The target, a DUF551 domain-containing protein from Xenorhabdus: MDWIKCSDRLPDLETPVFGGWFYEGHFFWDCYIWVYDDDAEGLVWARVTYIGSDEWLFDNDYQITHWMELPKPPTGE

The starting binder, an antibody Fv: VH: QVQLVQSGAEVKKPGASVKVSCKAFGYTFTKYYIHWVRQAPGQGLEWVGWINPYDGDTNYAQKFQGRVTMTRDTSISTAYMELSRLRSDDTAVYYCARDKDINTALEIWGQGTMVTVSS VL: DIQMTQSPSSVSASVGDRVTIACRASESINKYLNWYQQRPGKAPQLLIYAASYLESGVPSRFSGSGSGTDFTLTINSLQPEDFATYYCQQSRIGPLTFGGGTKLEIK

Here is the predicted structure of the unmutated complex.
Amino acid sequence: MDWIKCSDRLPDLETPVFGGWFYEGHFFWDCYIWVYDDDAEGLVWARVTYIGSDEWLFDNDYQITHWMELPKPPTGE
Amino acid sequence: QVQLVQSGAEVKKPGASVKVSCKAFGYTFTKYYIHWVRQAPGQGLEWVGWINPYDGDTNYAQKFQGRVTMTRDTSISTAYMELSRLRSDDTAVYYCARDKDINTALEIWGQGTMVTVSS
Amino acid sequence: DIQMTQSPSSVSASVGDRVTIACRASESINKYLNWYQQRPGKAPQLLIYAASYLESGVPSRFSGSGSGTDFTLTINSLQPEDFATYYCQQSRIGPLTFGGGTKLEIK
């Protein structure tokens, strides 16, 4: 699996993915979701948190340039 | 007041080149892609390509590969599109447009530059 | 490349009418579908992005819907300034591609 440039293809909206970016020559990544934010009046990359609520926590200043699908969950068989 | 202001109309002969400029105002030029879109008279919109002003990376529609060059000068917040070996069917209005976010929508458009190619 | 098909190619309507314009993608583009309005002699202007979100300053009589391959733009209670050409455009996969346009004319 390789990273996909957002400029080449975007992930499904509202679907958690690995989102990545470069800062000072180093690549960083975490789990993000591409969603609409009322306060930003636009689409934003929001860092996924597991806080037990229906709402996502938003980080409006992130510049995600790459993404990759999350691994499929293990099957129970 | 975010805006894009393009250079004036051009009349060219077949085989020549044209270079259209697009100057950005009111925002940080290097944070948004600039796209180029053309429209032949009475016709629809056709994407030509984009440039990332931050690093100069480009992507061109296959139809224009080898004939188009997109550049920028970050010191004057200006993007350029040069189209070479012009043909009569390159006659069109050429627009620059700023991306809303990477590859999502073309939010801010320049006024357009008419390029006429005739013998 | 993803092909975008708009229908109808033109429509005649009166002030106050409701108009619906369709756009179909050759493969799934999720919700990455934008709508532009172009008045004669002017540059296009963004109306709707991500299928259903109105760009700032766009009147609420415009709405968009759809996902996957089938999308619609709806204009409620047409105003004189709405007579223009409308383009859909997909932004999921490069190269970006536009529909052929729909010209909305006064009846």

The site joins a target loop, Lys5 to Glu14, with strands bearing Trp34, Tyr36, Glu41, Gly42, Leu43 and Trp45. The binder's heavy chain gathers around target Ser7 and Trp34, while its light chain follows the loop and reaches target Tyr36. Numbering is sequential along each chain. All structures and binding changes here are computed, and none is confirmed by measurement.

In round 1, following heavy Asn103Gly with light Asn30Asp/Ile93Val, the complex is predicted to be less stable than the starting one. The smaller heavy Gly103 and light Val93 give up packing against target Ser7 and Arg9, respectively, and light Asp30 brings a like charge beside target Asp12. These costs may outweigh a new salt bridge from heavy Asp57 to target Lys5.

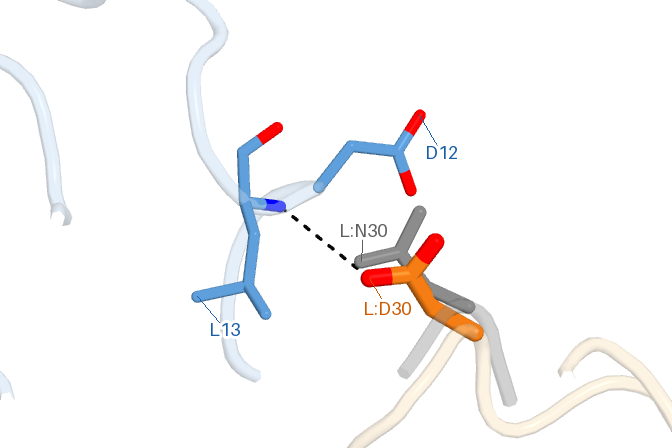
Light Asn30Asp beside target Asp12 and Leu13, with the old side chain gray, the new one orange and target residues blue. Each close-up shows one of several predicted models, with close polar atoms joined by dashes; some don't hold up in repeat predictions, and the text doesn't count them.

If the binder undergoes heavy Tyr33Arg with light Arg92Leu/Ile93Leu, as in round 2, its complex is expected to form far less readily. Before the edits, heavy Tyr33 rests on target Ser7, light Ile93 rests on target Arg9, and light Arg92 forms a salt bridge with target Asp12. Leucine cannot pair charges, but the variant has no reliable placement, so the cause is uncertain.

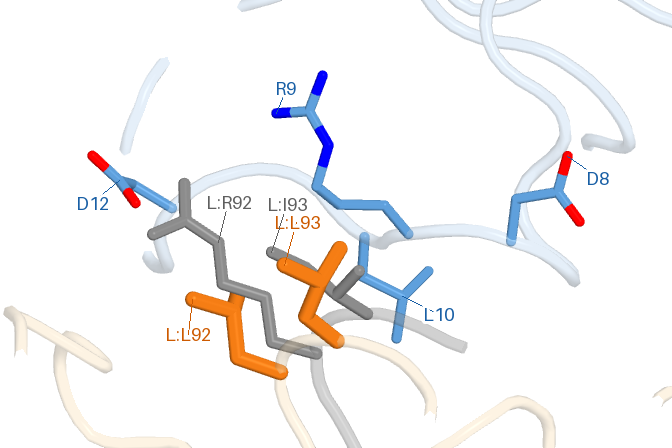
Light Arg92Leu/Ile93Leu with target Asp8, Arg9, Leu10 and Asp12.

In round 3, heavy Asp101Ile with light Tyr32Phe is modelled as a much weaker binder. Both original residues lie against target Trp34, and light Tyr32 hydrogen-bonds to the backbone of target Pro11. Phenylalanine lacks the hydroxyl for that bond, and isoleucine removes a charge. Without a trustworthy structure, the two effects cannot be separated.

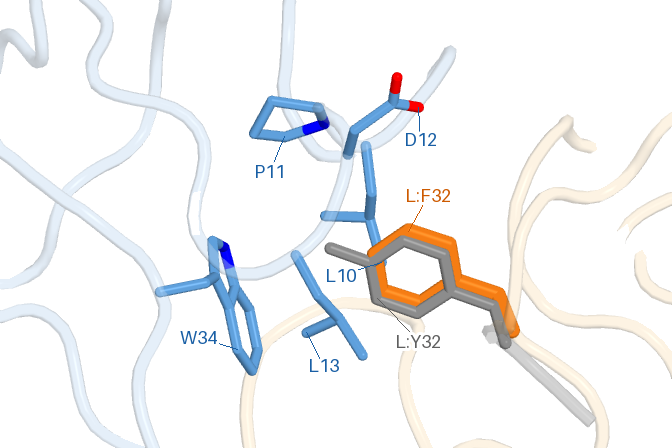
Light Tyr32Phe with target Leu10, Pro11 and Trp34.

Round 4's variant, heavy Asp57Glu with light Tyr49Phe, is predicted to bind better than the running best, until now the starting design. Longer by one methylene, heavy Glu57 turns a glancing contact with target Lys5 into a salt bridge. Light Phe49, a framework residue, settles against target Tyr36 and Gly42, which tyrosine only grazes, and heavy Lys100 gains a hydrogen bond to the backbone of target Glu41. Either reach or packing could explain the gain, and both edits are carried forward.

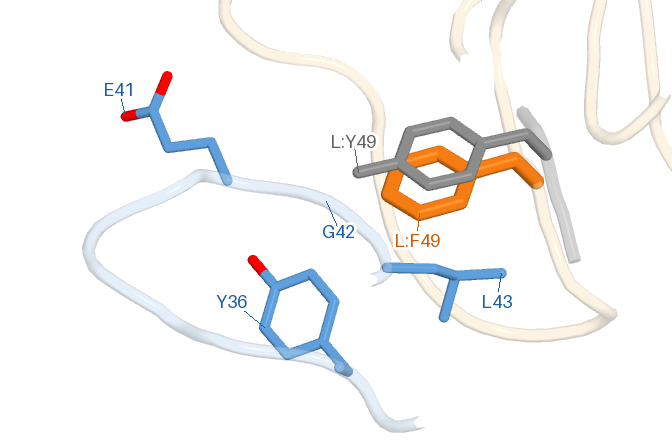
Light Tyr49Phe with target Tyr36, Glu41, Gly42 and Leu43.

The light Asn30Asp/Arg92Tyr variant of round 5 is expected to bind about as well as the running best. Light Asp30 trades a hydrogen bond with target Asp12 for a like-charge approach. Light Tyr92 replaces the salt bridge to that aspartate with a hydrogen bond and removes a positive charge near target Arg9. Losses and relief may cancel, and neither edit is kept.

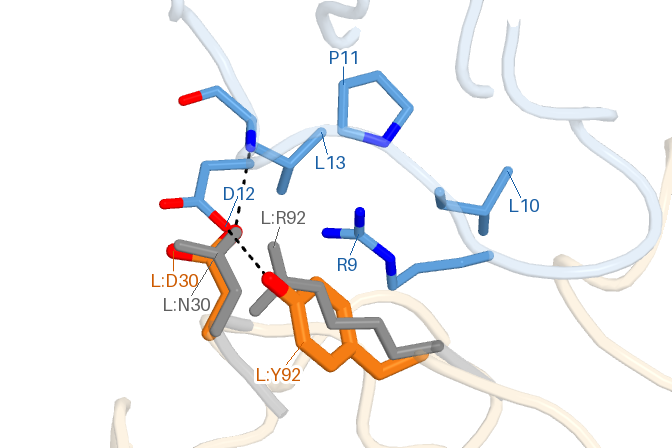
Light Asn30Asp/Arg92Tyr along target Arg9 to Leu13.

Following heavy Trp50Asn with light Asn30Trp/Ser56Lys in round 6, the computed complex is far less stable. The edits remove the heavy Trp50 ring from target Ser7 and put a bulky ring where light Asn30 bonds to target Asp12 and Leu13. Light Ser56 only brushes target Glu41 beforehand. Lost packing and crowding are plausible, though the new geometry is unresolved.

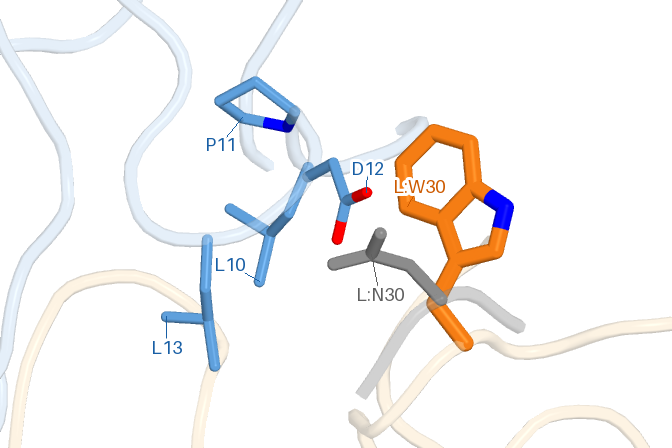
Light Asn30Trp along target Leu10 to Leu13.

With heavy Asn103Gly and light Phe49Tyr in round 7, the complex is predicted to form less readily. Heavy Gly103 has no side chain to maintain asparagine's packing and hydrogen bond at target Ser7. Light Tyr49 bonds to the backbone of target Glu41, but heavy Lys100 stops doing so, and packing on target Tyr36 and Trp34 diminishes. Both glycine variants fare worse, hinting that the asparagine is useful.

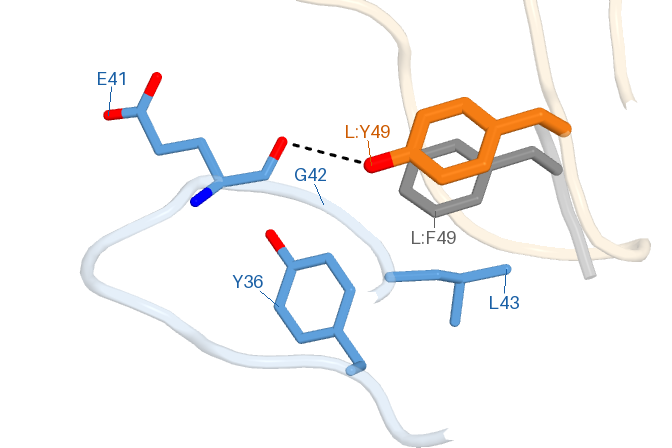
Light Phe49Tyr with target Tyr36, Glu41, Gly42 and Leu43.

In round 8, heavy Asp101Asn with light Asn30Asp/Phe49Tyr is modelled as a weaker binder. Heavy Asn101 stays against target Trp34, and light Tyr49 keeps its packing while bonding to the backbone of target Glu41. The likelier costs are light Asp30, which exchanges its hold on target Asp12 for repulsion, and heavy Tyr33 slipping from target Ser7.

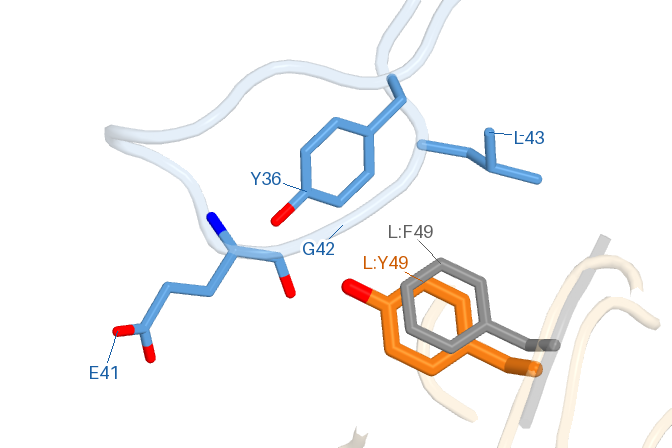
Light Phe49Tyr beside target Tyr36 and Glu41 to Leu43.

Round 9's variant, light Tyr32Phe/Arg92Leu, is predicted to be a far worse binder than the running best. It removes the side-chain groups that bond to the backbone of target Pro11 and Leu10 and pair with target Asp12. No dependable arrangement emerges, perhaps because neighbouring polar anchors on the loop disappear together.

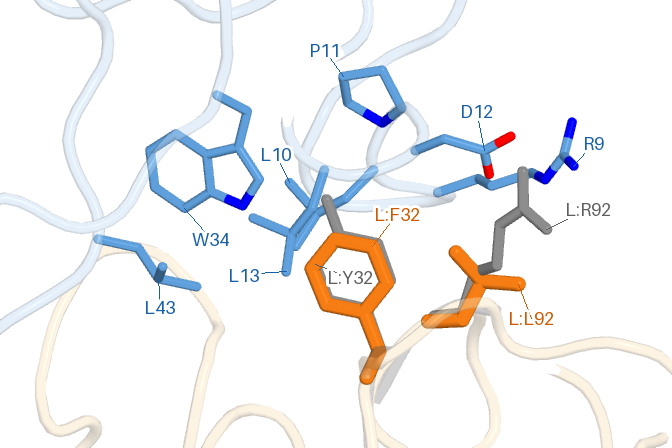
Light Tyr32Phe/Arg92Leu with target Arg9 to Leu13 and Trp34.

The light Phe49Tyr/Ser91Ala variant of round 10 is expected to bind less tightly. Light residue 91 skims target Leu10 in either form. Light Tyr49 shifts from target Tyr36 and Gly42 onto Leu43, and heavy Lys100 loses its bond to target Glu41. Every return to tyrosine accompanies a decline, although always alongside other edits.

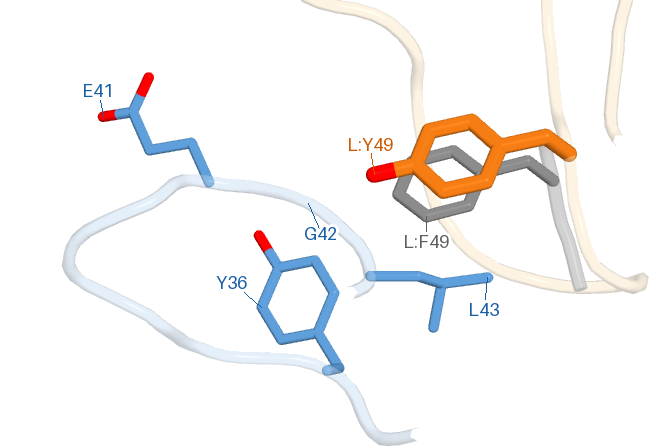
Light Phe49Tyr among target Tyr36, Glu41, Gly42 and Leu43.

Following light Asn30His/Tyr32Pro in round 11, the modelled complex is much less stable. Light Tyr32 normally spans target Leu10, Pro11, Leu13 and Trp34. Proline offers neither that broad surface nor a hydroxyl, and histidine may disturb the hydrogen bonds of light Asn30. This remains inference, since the variant cannot be positioned with confidence.

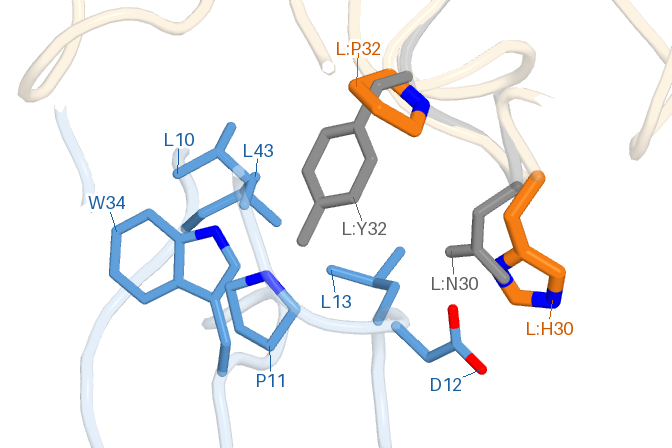
Light Asn30His/Tyr32Pro, laid onto the earlier design's pose, with target Leu10 to Leu13 and Trp34.

If the binder takes heavy Ile102Leu with light Tyr32Phe, as in round 12, the complex is predicted to form less readily. Light Phe32 retains the ring's packing but loses the bond to target Pro11. Heavy Leu102 gives up isoleucine's close fit against target Cys6 and Ser7 for faint contacts. The result suggests that the hydroxyl matters, though the leucine may share the cost.

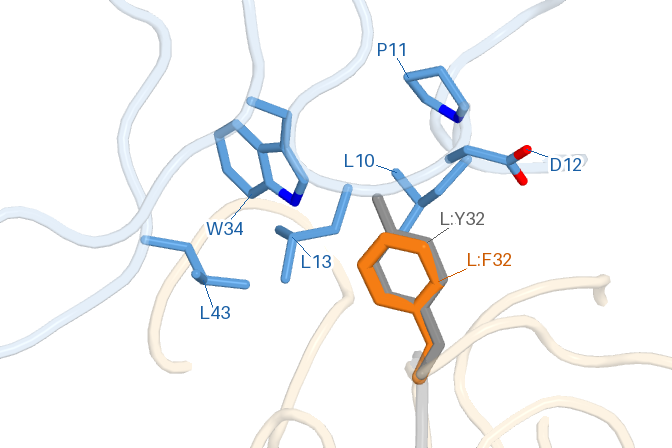
Light Tyr32Phe with target Leu10, Pro11, Leu13 and Trp34.

In round 13, heavy Lys31Asn/Asp101Thr with light Phe49Trp is computed to be a weaker binder. The larger light Trp49 adds target Leu43 to its packing, but the heavy chain loosens. Its residue 31 leaves the fringe of target Gln63, its Thr101 only grazes target Trp34, and its Ile102 no longer presses on target Cys6. The added aromatic surface apparently fails to compensate.

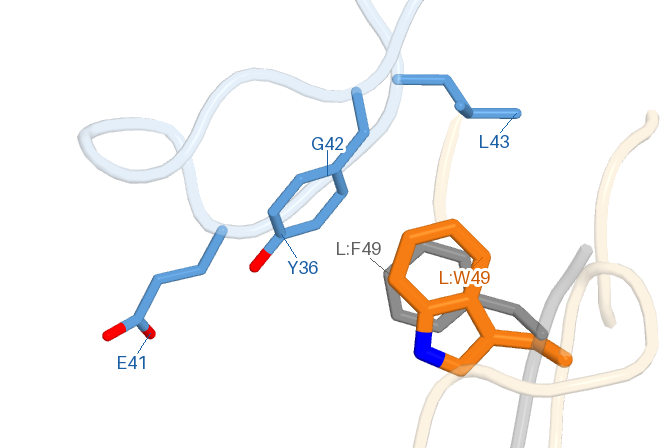
Light Phe49Trp with target Tyr36, Glu41, Gly42 and Leu43.

Round 14's variant, heavy Tyr33Ala with light Arg92Glu, is predicted to bind far worse. Alanine removes the ring lying on target Ser7, while glutamate reverses the charge facing target Asp12. Repulsion is a reasonable suspect, but the structure is too uncertain to show it. The round 4 design remains the running best.

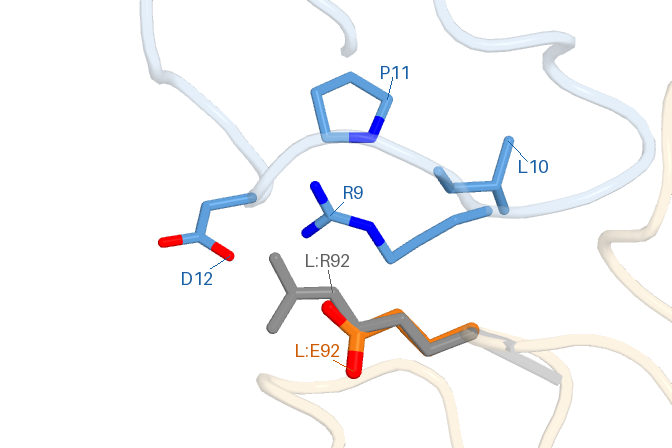
Light Arg92Glu along target Arg9 to Asp12.

The round 15 variant, heavy Ile102Leu with light Ile93Thr/Gly94Ser, is expected to bind more tightly. Light Ser94 preserves glycine's backbone hydrogen bond with target Asp8 and adds packing there, while light Thr93 eases off target Arg9. Heavy Leu102 moves from target Cys6 and Ser7 to touch lightly on a largely hydrophobic group including target Leu10, Trp34 and Trp45. That setting may suit leucine, but the same edit appears in round 12, and none of the three is isolated. All are carried forward.

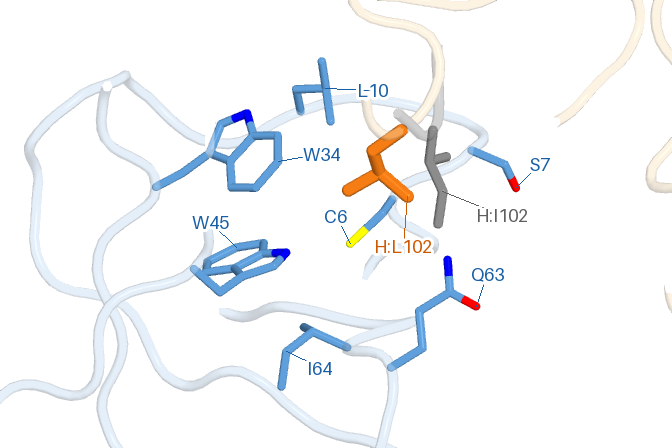
Heavy Ile102Leu with target Cys6, Ser7, Leu10, Trp34 and Trp45.

Following light Glu55Gln/Pro95Arg in round 16, the complex is predicted to be more stable. Neither position touches the target steadily, before or after. Light Asn30 even loses its hydrogen bond to target Asp12, and light Arg92 its backbone-to-backbone bond with target Leu10, so the contacts do not explain the gain. A more positive binder may suit this acidic target. Both edits are kept.

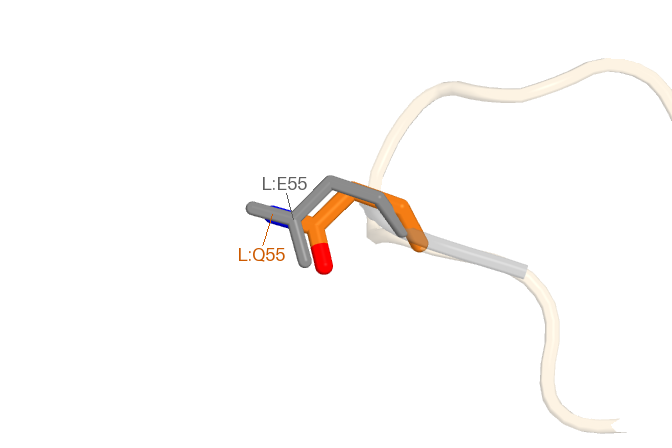
Light Glu55Gln, with no target residue near enough to draw.

The overall best design: VH: QVQLVQSGAEVKKPGASVKVSCKAFGYTFTKYYIHWVRQAPGQGLEWVGWINPYDGETNYAQKFQGRVTMTRDTSISTAYMELSRLRSDDTAVYYCARDKDLNTALEIWGQGTMVTVSS VL: DIQMTQSPSSVSASVGDRVTIACRASESINKYLNWYQQRPGKAPQLLIFAASYLQSGVPSRFSGSGSGTDFTLTINSLQPEDFATYYCQQSRTSRLTFGGGTKLEIK

It carries heavy Asp57Glu/Ile102Leu and light Tyr49Phe/Glu55Gln/Ile93Thr/Gly94Ser/Pro95Arg. It is predicted to bind far better than the start, with moderate confidence in the modelled interface. Heavy Leu102 now lies against target Leu10 and Trp34. Heavy Glu57 sits near the like charge of target Asp8 and no longer bridges to target Lys5, so that salt bridge is a doubtful anchor.

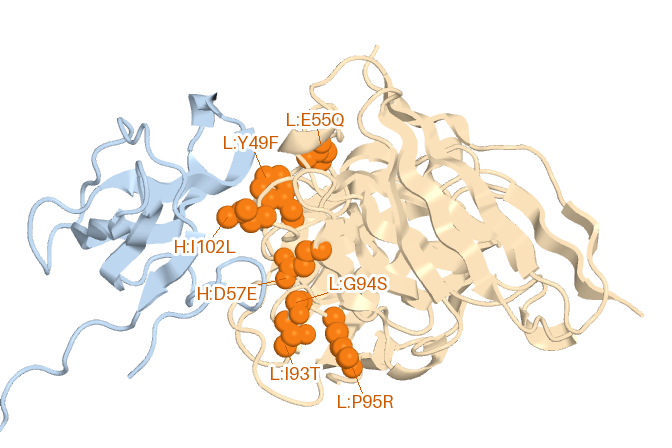
The whole final complex, with the target pale blue, the binder pale orange and side chains that differ from the start as orange spheres.

The predictions favor a binder that hydrogen-bonds along the target loop while covering the adjacent hydrophobic surface, although every preference rests on combined edits. On the loop, they favor light Tyr32 for its ring and hydroxyl, a neutral light Asn30, a small light Ser94 against target Asp8, and a partner for target Asp12 at light position 92, where arginine serves and tyrosine appears tolerated. On the strands, they favor light Phe49 against target Tyr36 and Gly42, with heavy Asp101, Leu102 and Thr104 around target Trp34. Added positive charge outside the contact surface may help. They disfavor leucine or glutamate at light 92, phenylalanine or proline at light 32, glycine at heavy 103, and removal of the rings at heavy 33 and 50.